# Tuning a minibinder against a Myxococcus AraC-type domain

The target, an AraC-type arabinose-binding/dimerisation domain-containing protein from Myxococcus (possibly a single domain of it): MAMEWDGYATAQVWRPESYPGLVLYRVSGRASSQALHVHDELQLTLDAGHLQEVSCGGSRLTAPPGSLVVIPPGEVHALRAEGGRPGVLYGMLVPTVFLTLGARPLADGEEAAAREEPLLGGGAVLDDPEVARDFVALHRALRVPGPVVEPRFWALLSSLLSRLGVGRVVLRPEDAAHQATP

The starting binder, 70 residues long: MEIITITFKRLVRVELDDDTVRVKITPKDDHITVKLGPPDPDVDPDAKEESIWAVILFVIKNWDKLRKLR

Structure prediction before any mutation:
Amino acid sequence: MAMEWDGYATAQVWRPESYPGLVLYRVSGRASSQALHVHDELQLTLDAGHLQEVSCGGSRLTAPPGSLVVIPPGEVHALRAEGGRPGVLYGMLVPTVFLTLGARPLADGEEAAAREEPLLGGGAVLDDPEVARDFVALHRALRVPGPVVEPRFWALLSSLLSRLGVGRVVLRPEDAAHQATP
Amino acid sequence: MEIITITFKRLVRVELDDDTVRVKITPKDDHITVKLGPPDPDVDPDAKEESIWAVILFVIKNWDKLRKLR
């Protein structure tokens, strides 16, 4: 029996050229789970229709449908969704360099105040309809090609860092040099 | 440890820790679309929730190579 190729799930992946290293993805057709893994990017996910059980850094969290899941850089994590019904999941992987763009870069000869980057703490779930609306709107806006500096992207990141109690992030000299060549 | 098998053109098989996912990858101007195909009938057809993420990771890791496929 031959089966339809397009009947099970669709994902779309974007790497906007205006934001080197940023990844956007969108999954539709079925629930999306993540096996245990790790990566250096900040992970933001919002499942509009499914509850997600989140394991992150030894903690377990429950994310209701429509809540934003925040996985700090470098944290081992897994997400488990309830399957079986169609839904849409929005995802974003944010390179750590974007988390430090608001930090003051060190000038030559300046005293090194940079230490370990402030941790975001463990994973977090933000169950706030305004955050959800802003994230989805931003996700859509960032997918449009073109040379654009999106103030909403930076405002969202600043708001997330503030809500999570993360202090100022200071660029290491090596990271700042690499960032100078877009 | 990961094991990724790339096949040609627009039909790619991705092998994930002894599991094989059949996918159709279609590069577009500004994104890559991935469609998961029907699995082997002997494997639970509804147990592919984690396979979607694994394929997304594969696409991210192989972005430049996949963008060249037509």

The site runs along the target's strand from Ala9 to Trp14, which pairs with the binder's third strand. Beside it, the binder's helix covers the target's Val13, Val23, Tyr25 and Val27 and reaches a loop around Ser33.

All structures here are computed, and each verdict on binding is a prediction from the modeled interface, not a measurement. Every round mutates the best binder so far, called the reference.

## 1. What do V23W and W63Q do?

The pair is predicted to bind far worse. On the binder's second strand, position 23 only grazes the target's Trp5 either way. In the helix, Trp63 lies against the target's Val13, Trp14 and Arg15, while glutamine reaches only Arg15. Losing that aromatic cover may be costly, though the bulky new Trp23 could also disturb the fold.

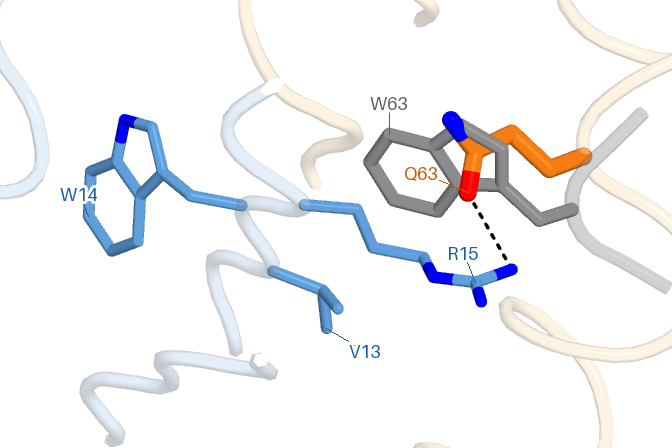
W63Q beside the target's Val13, Trp14 and Arg15, with the old side chain gray, the new one orange and target residues blue. The close-ups each come from a single predicted structure, whose polar contacts are dashed; the text counts only contacts that most of the models share.

## 2. How does the binder take L11I and V59W?

By the model, it is much less likely to bind. In the reference, loop residue Leu11 touches the target's Trp5, and helix residue Val59 touches its Val13. The variant has no reliable pose, so crowding by tryptophan is only a guess.

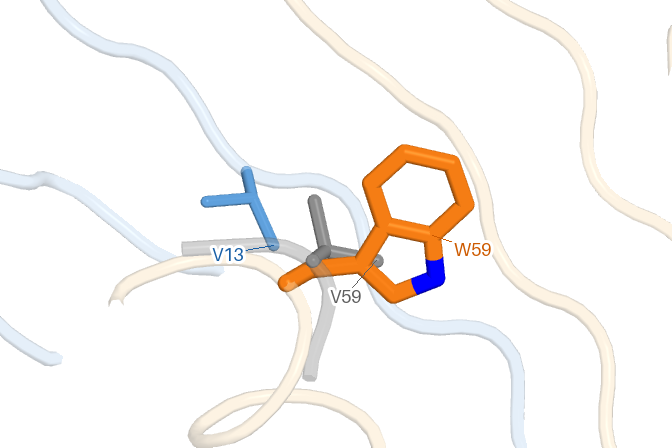
V59W next to the target's Val13.

## 3. What comes of L36E and E49K?

Predicted binding is about unchanged. Glu36 keeps leucine's backbone hydrogen bond to the target's Ala9, as strand pairing uses main-chain atoms, and adds contact with Tyr8. In the helix, Lys49 gives up glutamate's bonds to the target's Ser33. Gain and loss may cancel.

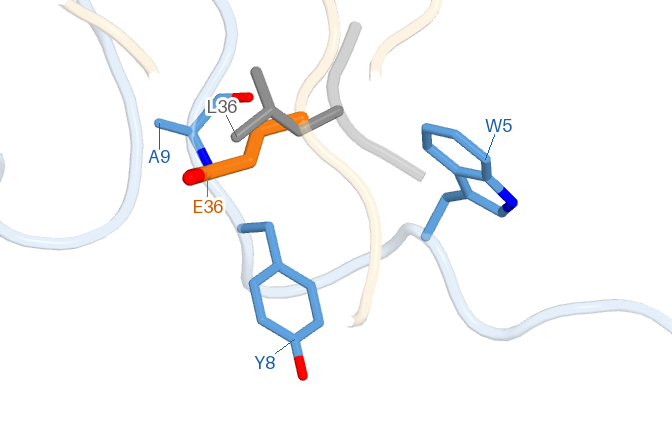
L36E with the target's Trp5, Tyr8 and Ala9.

## 4. How do E50W and V59L play out in the helix?

Together they are computed to be unfavorable. Glu50 rests on the target's Ser33 and Ala35, whereas tryptophan meets Tyr8 instead. Leu59 still touches the target's Val13, but the helix loses some packing on Tyr25 and Ala11. The extra bulk may seat it differently.

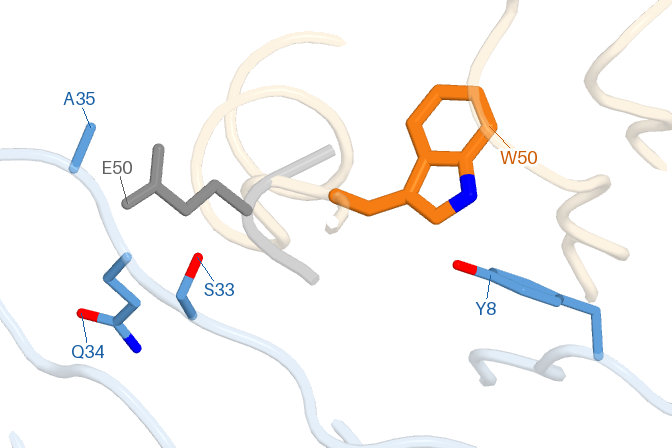
E50W among the target's Tyr8, Ser33, Gln34 and Ala35.

## 5. What about I52T with W53M?

These helix mutations are predicted to be tolerated. Ile52 packs against the target's Ala9 and Val27, while the smaller, polar threonine only brushes the surface. Methionine cannot make tryptophan's hydrogen bond to the target's His37, but its flexible chain still covers Tyr25, Gln34 and His37, which may be enough.

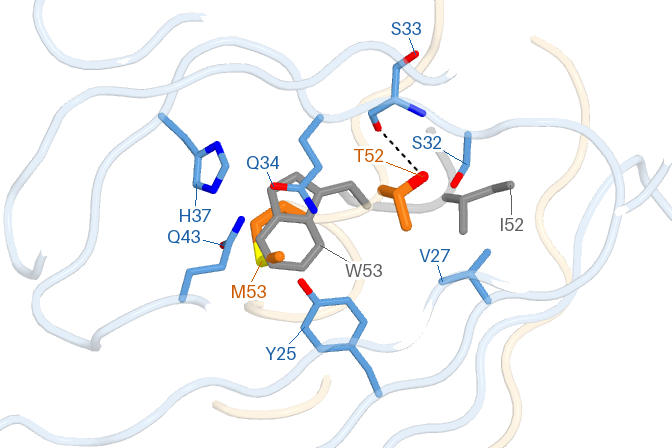
W53M and I52T near the target's Tyr25, Val27, Gln34 and His37.

## 6. What follows from E50I and W53G?

The model finds binding about as likely as before. Ile50 only skims the target's Ser33, and glycine gives up Trp53's packing on Tyr25 and His37. The binder's Ser51 gains a hydrogen bond to the backbone of the target's Ala35. That may compensate, or the large ring may matter less than its size suggests.

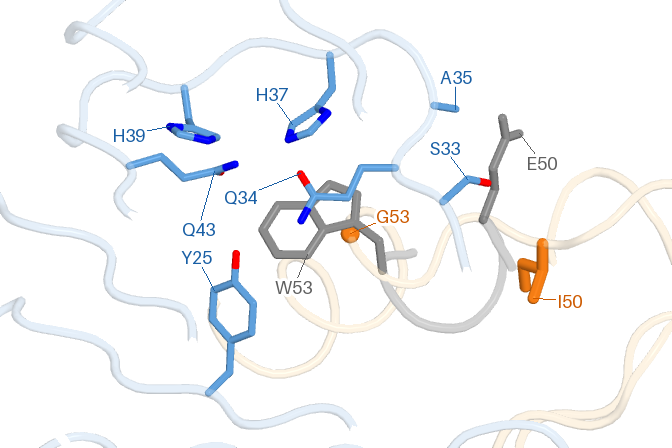
W53G and E50I with the target's Tyr25, Ser33, Ala35 and His37.

## 7. Where do I32S and P38F lead?

They are predicted to destabilize the complex severely. In the reference, Ile32 pairs its backbone with the target's Val13, and Pro38, in the following loop, lies on Glu4, Trp5 and Tyr8. No dependable pose emerges for the variant. Serine may weaken the strand, or losing proline may loosen the loop.

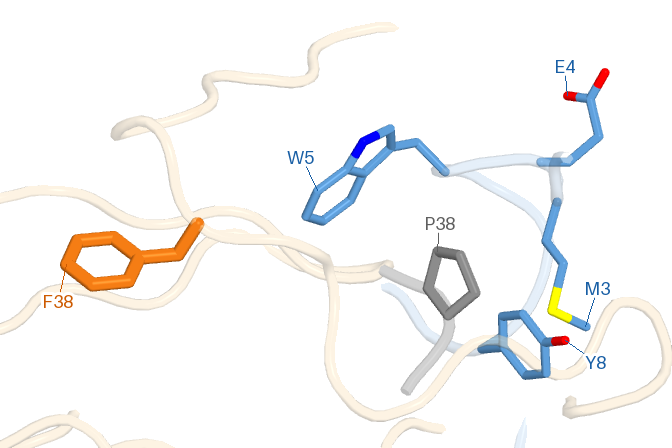
P38F laid onto the reference pose, by the target's Glu4, Trp5 and Tyr8.

## 8. What is the effect of A47Y and I60L?

The variant is predicted to bind worse. Early in the helix, position 47 makes no lasting target contact as either residue. Leu60 touches the target's Val13, Arg15 and Val23, but lacks Ile60's backbone hydrogen bond to Arg15. Side-chain shape may matter here, though the tyrosine could share the blame.

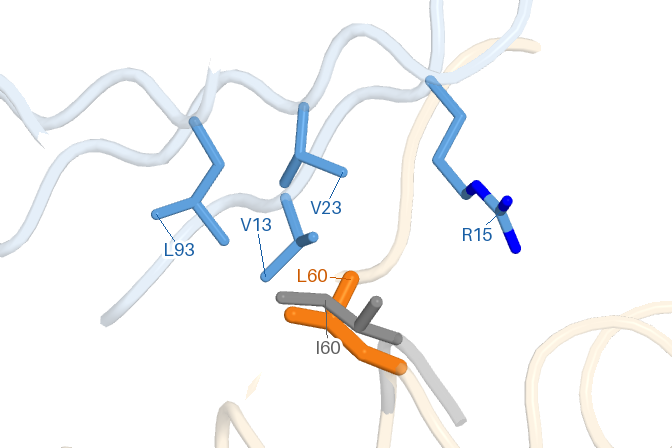
I60L among the target's Val13, Arg15, Val23 and Leu93.

## 9. How do G37K and W53G fare?

They are computed to be roughly neutral. Lysine lets loop position 37 pack on the target's Trp5 and Tyr8, which glycine hardly reaches. The Trp53 ring is gone again and the pose shifts, with the binder's Glu49 forming a salt bridge to the target's Arg30. Such new contacts may offset the loss.

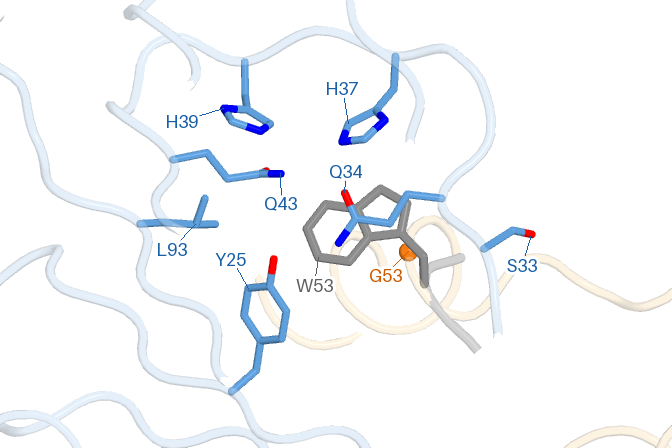
W53G with the target's Tyr25, Ser33, Gln34 and His37.

## 10. What happens with D30Q and I52A?

This pair is predicted to be damaging. Loop residue Asp30 grazes the target's Trp14 and Arg143, while glutamine meets Pro145. Ala52 keeps isoleucine's contact with the target's Val27 but not Ala9, and the Ile60 bond to the target's Arg15 disappears. Threonine also thinned the packing at 52 without a predicted cost, so that alone is an incomplete explanation.

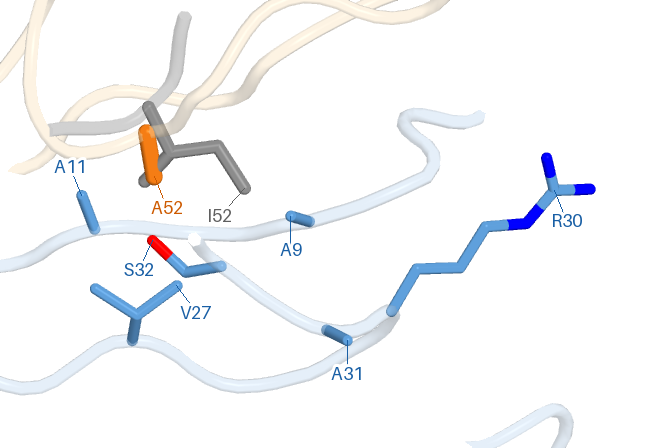
I52A near the target's Ala9, Ala11 and Val27.

## 11. What do R22Q and V59L bring?

Binding becomes far less likely, by the model. In the reference, Arg22 on the second strand leans on the target's Trp5, and Val59 on its Val13. The variant cannot be placed with confidence. The Arg22 contact also vanishes in neutral rounds, whereas every variant enlarging Val59 has fared worse, which casts suspicion on leucine without isolating it.

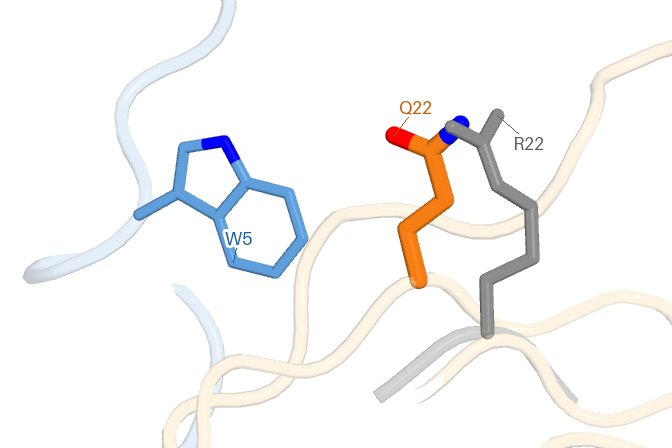
R22Q beside the target's Trp5.

## 12. How does the interface respond to K24T and I60E?

The change is computed to be unfavorable. On the second strand, Thr24 touches the target's Trp5 as lysine does. Glu60 still meets the target's Val23, but puts a charge against that nonpolar residue. As with leucine, the backbone bond to Arg15 goes, suggesting that isoleucine helps position this part of the helix.

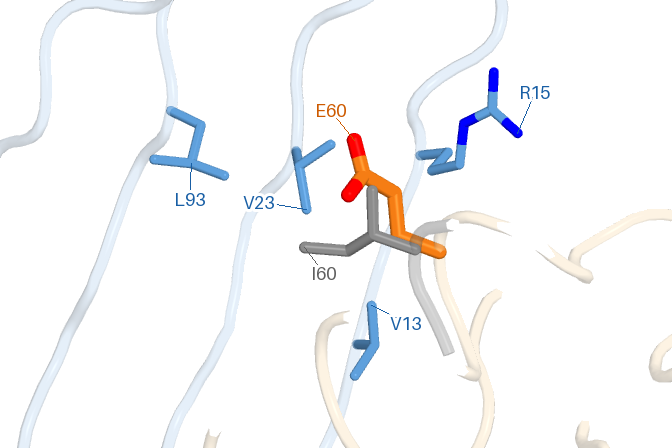
I60E with the target's Val13, Arg15, Val23 and Leu93.

## 13. What do K35R and E50M change?

Predicted binding hardly moves. On the third strand, Lys35 forms a salt bridge with the target's Asp6, while arginine packs on Trp5 instead. Met50 loses glutamate's contacts with the target's Ser33 and Ala35. Neither original interaction looks essential.

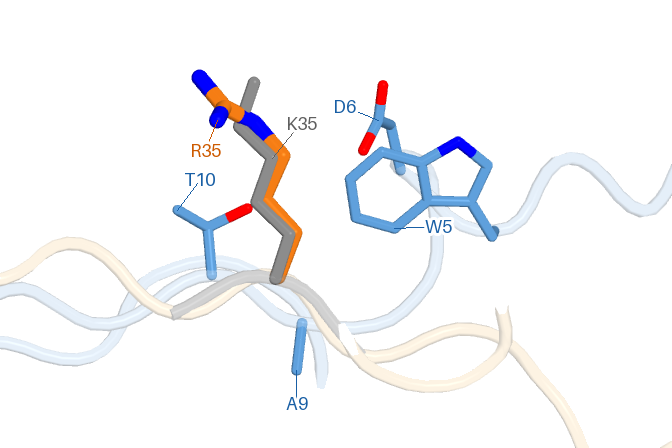
K35R near the target's Trp5 and Asp6.

## 14. What results from L36I and P45E?

The design is predicted to bind better, and it becomes the reference. Ile36 keeps the backbone bond to the target's Ala9 and adds packing there; its β-branched shape generally suits strands. At the start of the helix, Pro45 has no steady partner, but glutamate forms a salt bridge with the target's Arg30. The binder's Glu50 also pairs with the target's Arg80. Either mutation could be responsible.

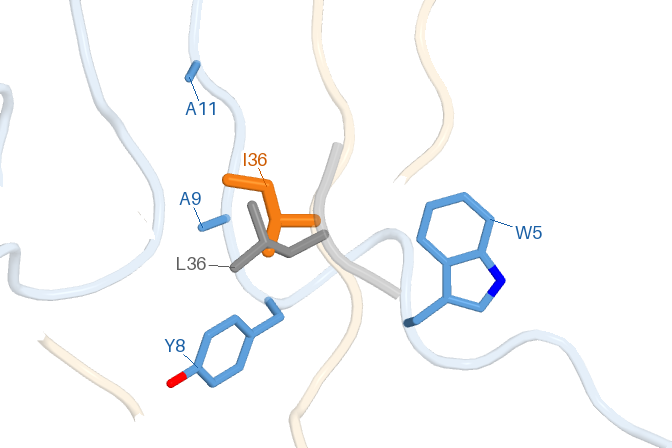
L36I with the target's Trp5, Tyr8, Ala9 and Ala11.

## 15. Where do D30V and I32M leave the binder?

They are predicted to be highly damaging. In the reference, Asp30 sits lightly by the target's Trp14 and Arg143, and Ile32 pairs with its Val13. As with serine at 32, no trustworthy pose results. The strand may need isoleucine, although both variants altering Asp30 also fare worse.

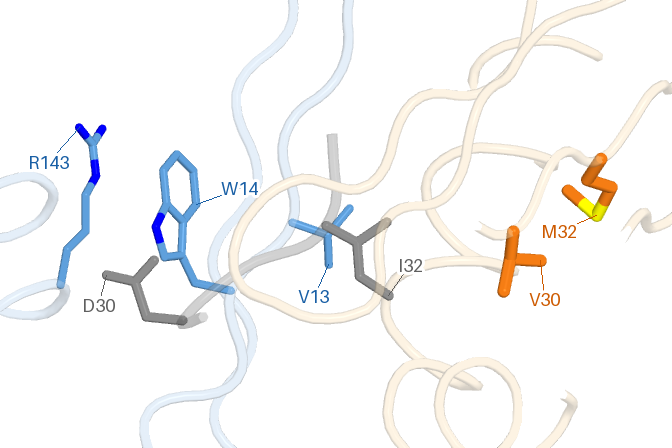
I32M and D30V laid onto the reference pose, by the target's Val13, Trp14 and Arg143.

## 16. How do E49K and I56V work together?

They are predicted to stabilize the complex, and both carry forward into a new reference. Lys49 keeps the backbone bond to the target's Ser33 and trades glutamate's salt bridge with Arg80 for a hydrogen bond to the Ala81 backbone. The smaller Val56 stays on the target's Tyr25 but leaves Ala11. E49K was part of a neutral pair in round 3, so the gain may depend on valine or on the changed background.

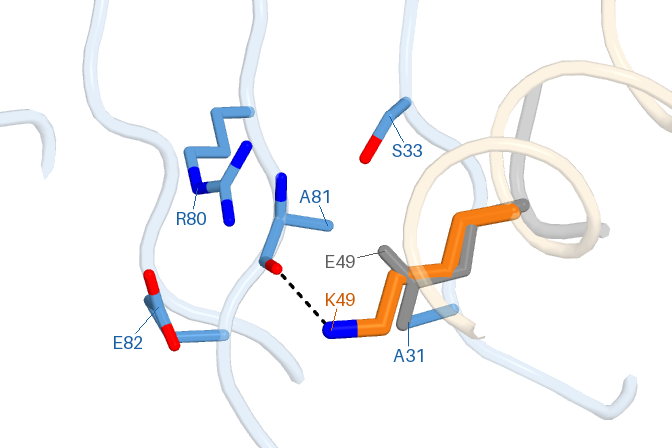
E49K with the target's Ala31, Ser33, Arg80 and Ala81.

## 17. What do K49A and W53G do here?

Predicted binding stays level, and the reference stands. Ala49 loses the bond to the target's Ala81 but keeps the backbone link to Ser33. Gly53 trades tryptophan's packing for a backbone hydrogen bond to the target's Ser32. The binder's Leu57 and Ile60 now reach the target's His37 and Tyr25, respectively, perhaps standing in for the ring.

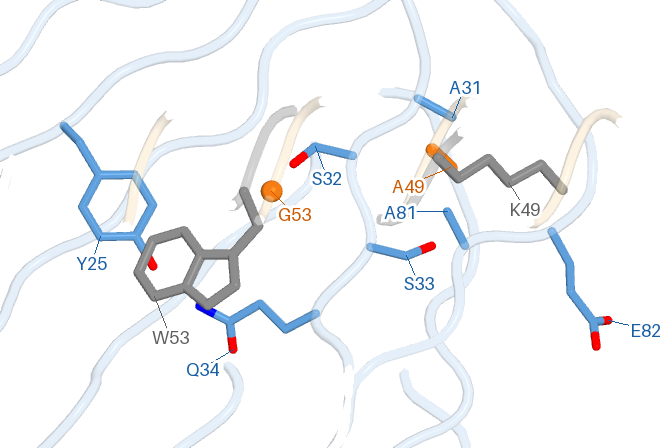
K49A and W53G near the target's Tyr25, Ser32, Ser33 and Ala81.

## What this target wants

The best design comes from round 16, carries L36I, P45E, E49K and I56V, and is predicted to bind far better than the start: MEIITITFKRLVRVELDDDTVRVKITPKDDHITVKIGPPDPDVDEDAKKESIWAVVLFVIKNWDKLRKLR

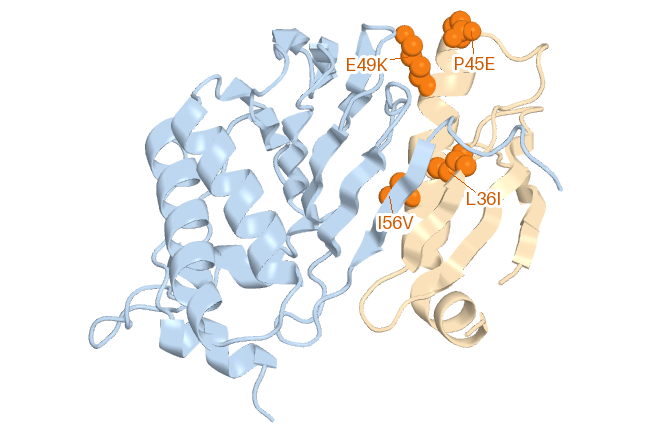
The final complex, with the target pale blue, the binder pale orange and side chains that differ from the start as orange spheres.

The predictions favor a β-branched binder strand, with Ile32, Val34 and Ile36 pairing with the target's Val13, Ala11 and Ala9. They also favor keeping the helix's hydrophobic Val59, Ile60 and Trp63 over the target's Val13, Arg15 and Val23, with a compact Val56 against Tyr25.

Earlier in the helix, polar contacts appear useful. In the confidently modeled final interface, the binder's Asp46 pairs with the target's Arg80, and Lys49 bonds to Ser33 and Ala81. The Glu45 salt bridge of round 14 is not among its main contacts. Position 53 is permissive, accepting methionine or even glycine.

The models argue against enlarging Val59, replacing Ile32 or Ile60, and removing the Trp63 ring, and more tentatively against changing Asp30. Since all mutations come in pairs, each of these preferences remains an inference.